A nanobody against the yeast dynein heavy chain

The target was the cytoplasmic dynein heavy chain of Saccharomyces cerevisiae.

Target sequence: GSHMKSIQDCEPTILEAQRGVKNIKKQQLTEIRSMVNPPSGVKIVMEAVCAILGYQFSNWRDIQQFIRKDDFIHNIVHYDTTLHMKPQIRKYMEEEFLSDPNFTYETINRASKACGPLYQWVNAQINFSKCLENVDPLRQE

Starting nanobody, numbered sequentially along the chain: DVQLVESGGGLVQPGGSLRLSCAASESISNWALMAWYRQGPGEQRELVAVIFKDGSTDYADSVKGRFTISRDNAKNMVYLLMSNLRPEDTAVYYCNRGAPPPWGQGTQVTVSS

The predicted pose of the binder on its target:
Amino acid sequence: GSHMKSIQDCEPTILEAQRGVKNIKKQQLTEIRSMVNPPSGVKIVMEAVCAILGYQFSNWRDIQQFIRKDDFIHNIVHYDTTLHMKPQIRKYMEEEFLSDPNFTYETINRASKACGPLYQWVNAQINFSKCLENVDPLRQE
Amino acid sequence: DVQLVESGGGLVQPGGSLRLSCAASESISNWALMAWYRQGPGEQRELVAVIFKDGSTDYADSVKGRFTISRDNAKNMVYLLMSNLRPEDTAVYYCNRGAPPPWGQGTQVTVSS
Repeated sequence: GSHMKSIQDCEPTILEAQRGVKNIKKQQLTEIRSMVNPPSGVKIVMEAVCAILGYQFSNWRDIQQFIRKDDFIHNIVHYDTTLHMKPQIRKYMEEEFLSDPNFTYETINRASKACGPLYQWVNAQINFSKCLENVDPLRQE
Repeated sequence: DVQLVESGGGLVQPGGSLRLSCAASESISNWALMAWYRQGPGEQRELVAVIFKDGSTDYADSVKGRFTISRDNAKNMVYLLMSNLRPEDTAVYYCNRGAPPPWGQGTQVTVSS
């Protein structure tokens, strides 16, 4: 049998999600940043991304201003799940977003191709946080 | 850039109380949450209290009933009222909005007889 490190077992999905976000085309981001009345799938995934990044805005215009910042993608890619996504915050994300039946890859990716990778990143953050709860520092390989 | 400055720590005897303060350099009205974390020597940083935009709160089991988090959006302040302090509460305490800004220096709380 293989000797596995518990944290390293959790990392592949989050690394794949980070790469997906890095590969979003500039033109796709510009399209989203220019939407006046976004489809509901675009709005909900951006609300989820903003929440992980620490914001809950009252309207789409404020979300637009946030996602137009030059460091938006950088902050997603460099988000530290182990430091920030503690169980109480993960529970909030699950209750606010993952409980919505329209919060799925299929719905969100259909609304905008750039939002597919963002959905995958949100989902990966929550799954990584859950995986980390099962890491036992005394179970080293 | 957002800055968070923690204050109010100190040396206190077991059973004592302290109120920690966190001053934000920008409006916190759109922040989804604010949280207090702590880190003891050689330990990982753990969340001890969180307050969400809607005012709801959650706490680590180790501090429930003893700590109270609150926020004042008009003053851009977040507070942690700590009561009935125990030696195991000794740590550097940090506030953070659960997202990537720089962490501040924190404020040291030492509970010792």

All structures and outcomes here were predicted by computer, and none was measured at the bench.

The first mutant was E26M/A32N/Y59H. In CDR1, E26 had hydrogen-bonded to target Y55, while A32 lay against that ring and paired its backbone with target G54. Y59, in CDR2, only grazed target Q88. The mutant was expected to be a much weaker binder. It could not be placed reliably on the target. Methionine cannot replace glutamate's hydrogen bond, but any of the three mutations could have been responsible.

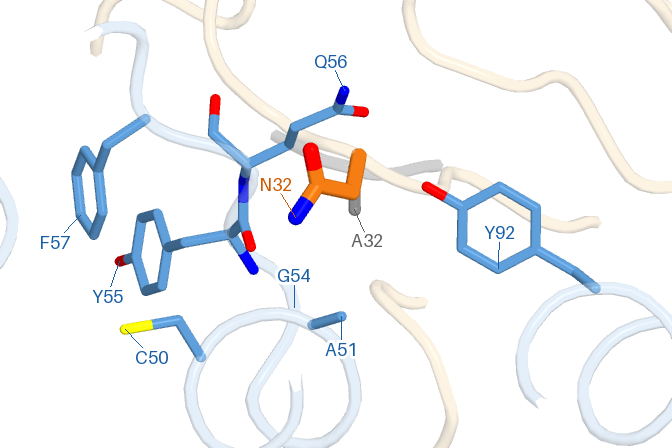
A32N, overlaid on the earlier pose near target G54, Y55 and Q56, with the old side chain gray, the new one orange and the target blue. Here and below, any dashes link polar atoms that lie close in one sampled model; only those that persist from model to model count as bonds in the text.

A99V enlarged a CDR3 residue that rested on target L53 and made a backbone hydrogen bond to target H84. A much weaker binder was expected. Valine still touched L53, but the bond to H84 disappeared, and framework residues Y37 and R45 lost contact with target K86. The branched side chain may have nudged the nanobody out of position in this setting.

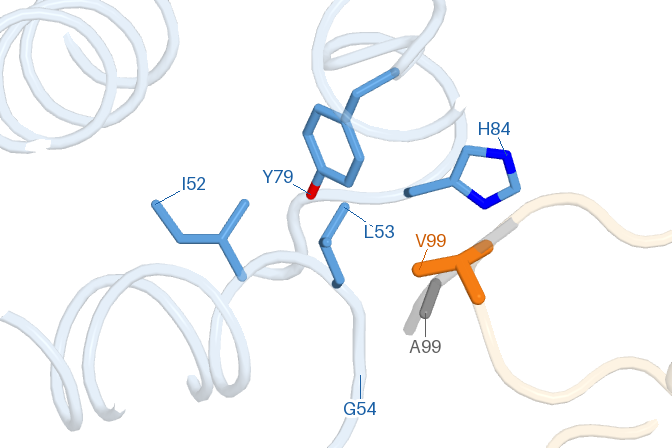
A99V beside target L53, Y79 and H84.

W31D replaced a CDR1 tryptophan that leaned on target Y55. This mutant was expected to bind far more weakly, and no dependable complex emerged. A small, charged aspartate probably could not substitute for the broad aromatic surface covering the tyrosine.

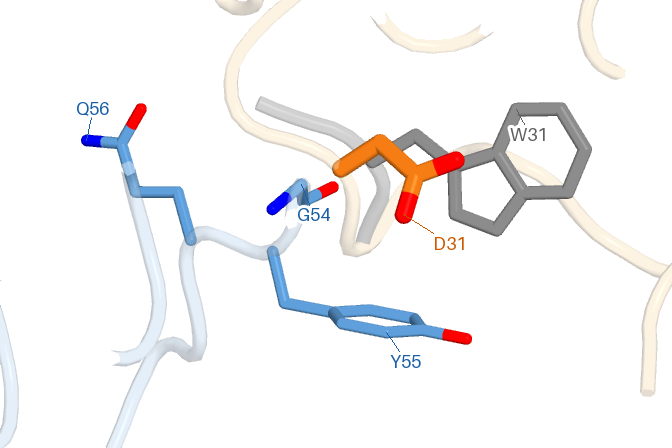
W31D, overlaid on the earlier pose near target G54, Y55 and Q56.

G98D added a side chain in CDR3, where glycine had only brushed target I52, Y79, H84 and I89. The result was expected to be a stronger binder and became the working design. The nanobody shifted, bringing D98 against target K86 and P100 against target H84, while R45 and L47 let go of K86. Attraction between aspartate and lysine plausibly outweighed the losses.

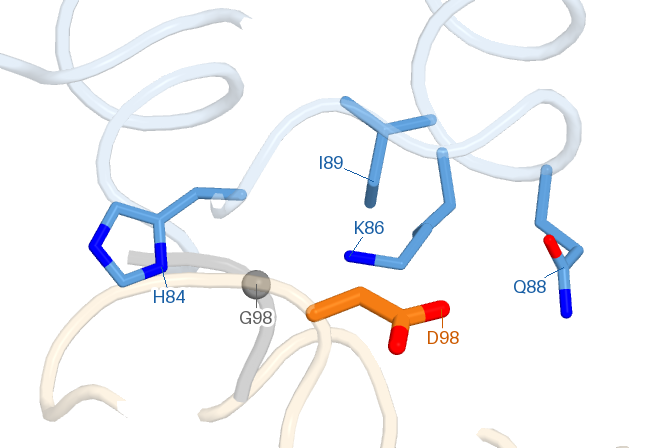
G98D beside target H84, K86 and I89.

A99V was then made alongside D98, where the alanine's contact was its backbone hydrogen bond to target H84. This time a stronger binder was expected, and the mutation was kept. V99 nestled against target L53, Y37 hydrogen-bonded to target K86, and L47 returned to that lysine, although some bonds to the target backbone were lost. The shifted pose had perhaps made room for valine.

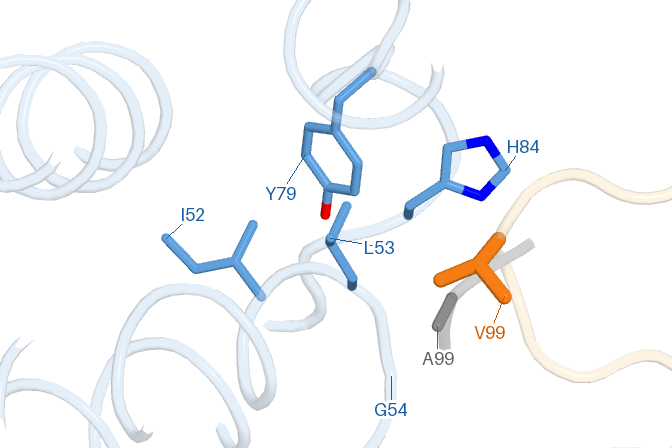
A99V beside target I52, L53 and H84.

P100I altered a CDR3 proline that by then had no lasting contact with the target. The mutant was expected to be a far weaker binder, and its position on the target was uncertain. Lost contacts could not explain this, but proline's rigid ring may have been holding the loop in shape.

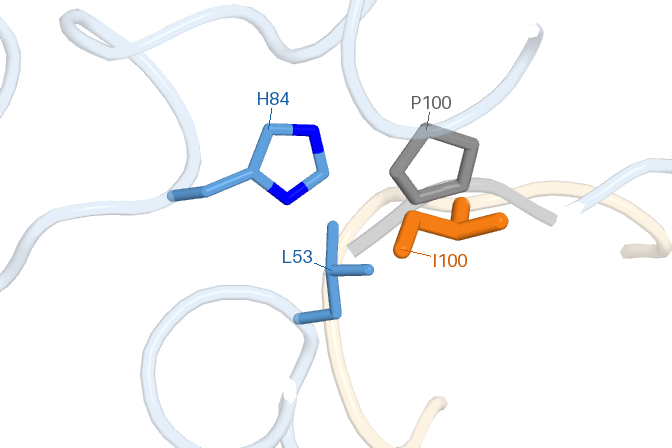
P100I near target L53 and H84.

L33F put an aromatic ring in place of a CDR1 leucine that touched target K86 and I89. Binding was expected to be much weaker, and no convincing arrangement was found. The ring may have been too bulky for this pose, in which D98 also lay near K86.

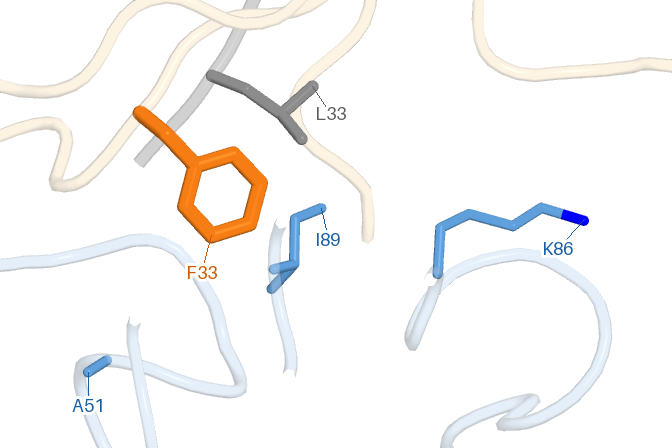
L33F near target A51, K86 and I89.

L33F/M34V/D98G combined the same mutation with two others. L33 touched target K86 and I89, M34 had no regular target contact, and D98 formed a salt bridge with K86. Expected to be a stronger binder, this mutant became the working design, with V99 retained. The pose moved again. F33 settled on target G54 and I89, A32 regained target Y55, and R45 recovered its backbone bond to K86. Since L33F alone had fared badly, removing the aspartate, changing residue 34 or both probably allowed the ring to fit.

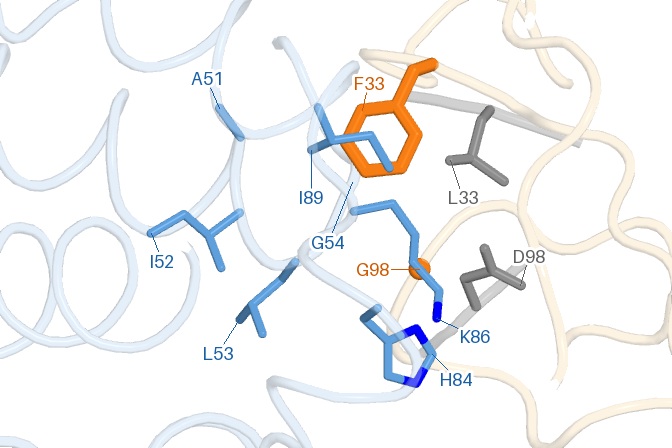
L33F and D98G among target G54, H84, K86 and I89.

F33L/V99A/P101E restored two starting residues and changed a CDR3 proline that stood clear of the target. F33 had covered target G54 and I89, while V99 had paired its backbone with target L53 and touched target N75, Y79 and H84. The expectation was a much weaker binder. L33 reached only I89, A99 kept only a backbone bond to H84, and E101 found no partner. A32 and R97 also lost contacts with G54. The smaller side chains probably filled the interface less well, though losing the proline may also have mattered.

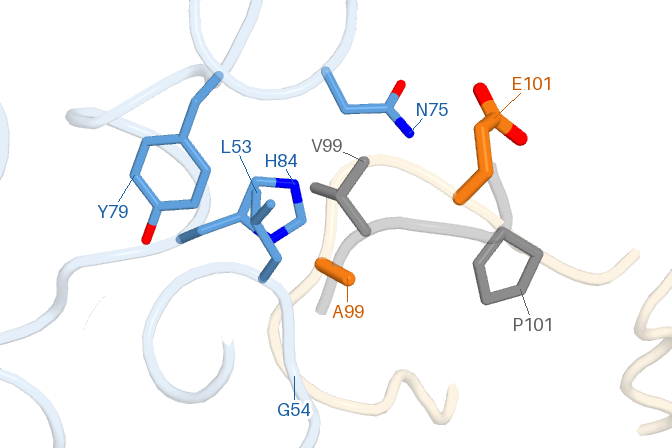
V99A and P101E, with target L53, N75, Y79 and H84.

E26A/V50S/V99K changed the glutamate bonded to target Y55, a CDR2 valine that skimmed target Q88, and the valine lodged among target L53, N75, Y79 and H84. The mutant was expected to be a far weaker binder and had no well-defined place on the target. A long, charged lysine may have suited the V99 site poorly, but its effect could not be separated from the others.

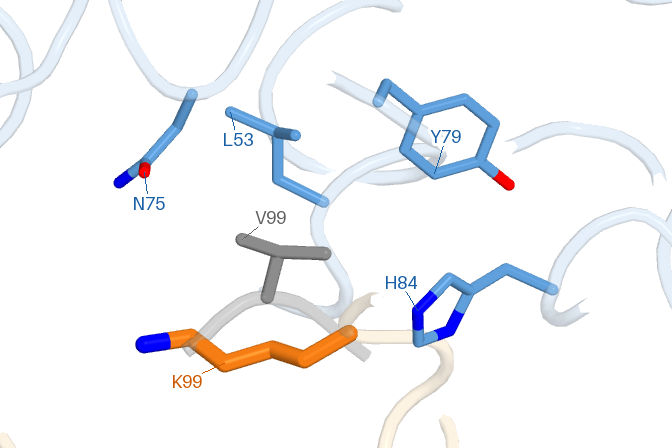
V99K, overlaid on the earlier pose near target L53, Y79 and H84.

V50L lengthened the valine that lay just within reach of target Q88. It was expected to make a much weaker binder. L50 pressed on target Q88 and I89, but L47 lost both, and R45 lost its bond to target K86. The leucine seemingly gained its contacts by displacing the framework.

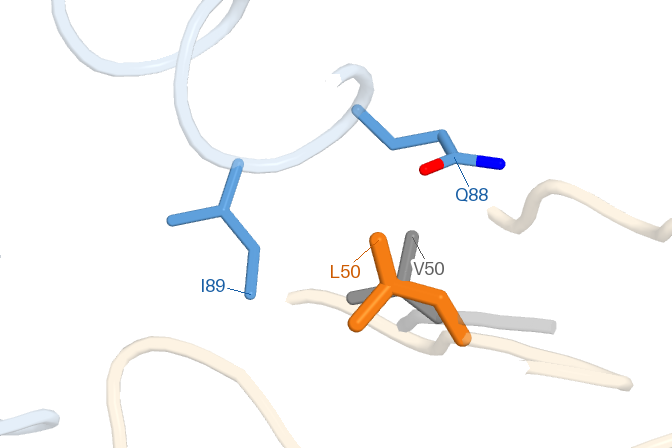
V50L beside target Q88 and I89.

F52L removed the CDR2 ring that rested on target Y92. A far weaker binder was expected here as well. Leucine made no persistent contact, and F33, R45 and L47 each lost an interaction. The pairing of aromatic rings had probably steadied the wider interface.

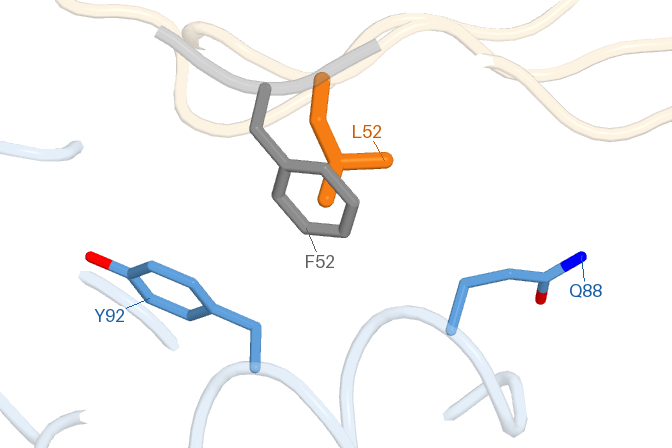
F52L near target Q88 and Y92.

N30M changed a CDR1 residue that paired its backbone with target Q56 and lay against target F57. The mutant was expected to bind about as well as the working design and was not adopted. Methionine preserved both interactions, presumably because neither needed asparagine's side-chain amide.

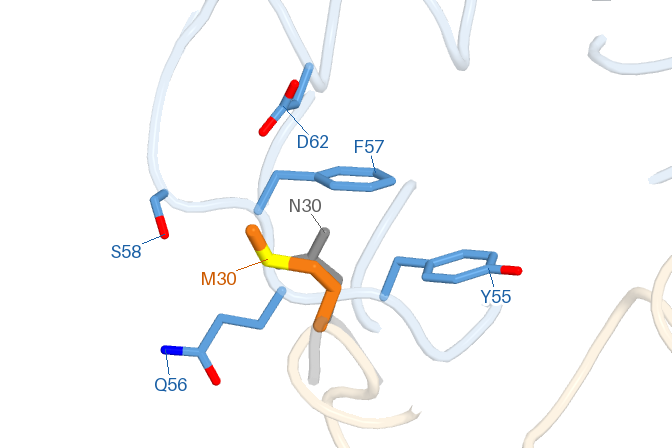
N30M beside target Q56 and F57.

E26M/A32H/R97N changed three residues around target Y55. E26 hydrogen-bonded to it, A32 lay along target G54 to Q56, and R97 in CDR3 touched it while bonding to the backbone of target L53 and G54. This combination was expected to be a much weaker binder, and no trustworthy complex was obtained. Asparagine probably lacked arginine's reach and histidine may have crowded the site, but neither was tested alone.

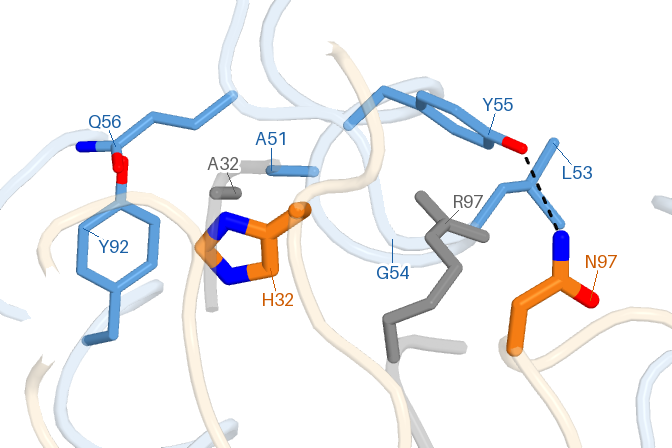
A32H and R97N, overlaid on the earlier pose near target L53, G54 and Y55.

A32F/F52V/V99Y enlarged the alanine along target G54 to Q56, shrank the residue on target Y92, and enlarged the valine among target L53, N75, Y79 and H84. Far weaker binding was expected. F32 reached target Q88, I89 and Y92 but left Y55, V52 touched Q88 instead of Y92, and Y99 bonded to the backbone of target H78 rather than L53. R45 and L47 lost contacts, and the nanobody's D1 approached the like-charged target D71. The new rings may have propped the framework away from the target.

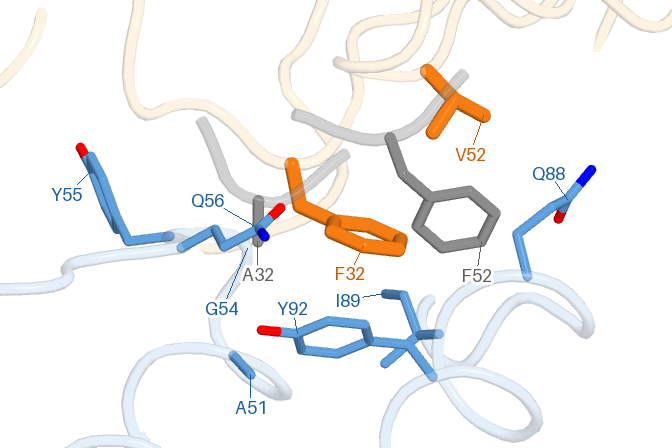
A32F and F52V among target G54, Y55, Q88 and Y92.

The best design overall carried L33F/M34V/A99V. It had a confidently predicted interface and was expected to be a much stronger binder than the starting nanobody.

Final sequence: DVQLVESGGGLVQPGGSLRLSCAASESISNWAFVAWYRQGPGEQRELVAVIFKDGSTDYADSVKGRFTISRDNAKNMVYLLMSNLRPEDTAVYYCNRGVPPPWGQGTQVTVSS

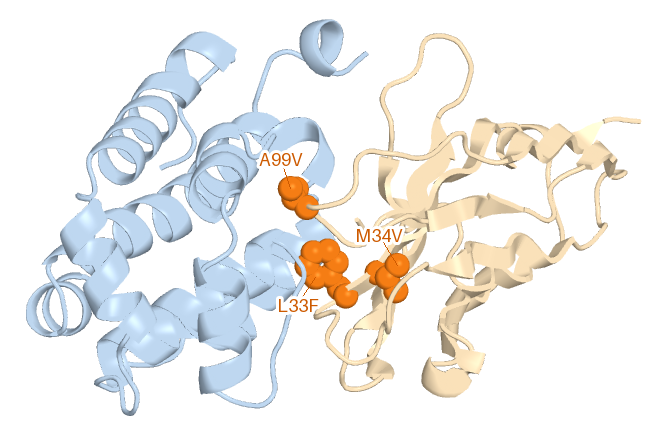
The final complex, with the target pale blue, the nanobody pale orange and the side chains that differ from the start as orange spheres.

The predictions favored a binder that followed the target backbone from L53 to Q56, with main-chain hydrogen bonds from its residues 30, 32 and 99 and further bonds from R97. They favored aromatic side chains at 31, against target Y55, and at 52, against target Y92. Phenylalanine at 33, over target G54 and I89, and a compact valine at 99, by target Y79 and H84, belonged to the best combination, though each depended on its neighbors. Framework residues Y37, R45, L47 and W103 covered the target's L83 to I89 stretch. Position 30 tolerated methionine, and a salt bridge to target K86 was dispensable. The predictions disfavored shrinking the aromatics at 31 and 52, replacing P100 with isoleucine, and adding bulk at 50. On the weaker evidence of combined mutations, they also argued for keeping E26 and R97, a small residue at 32, and nothing long or large at 99.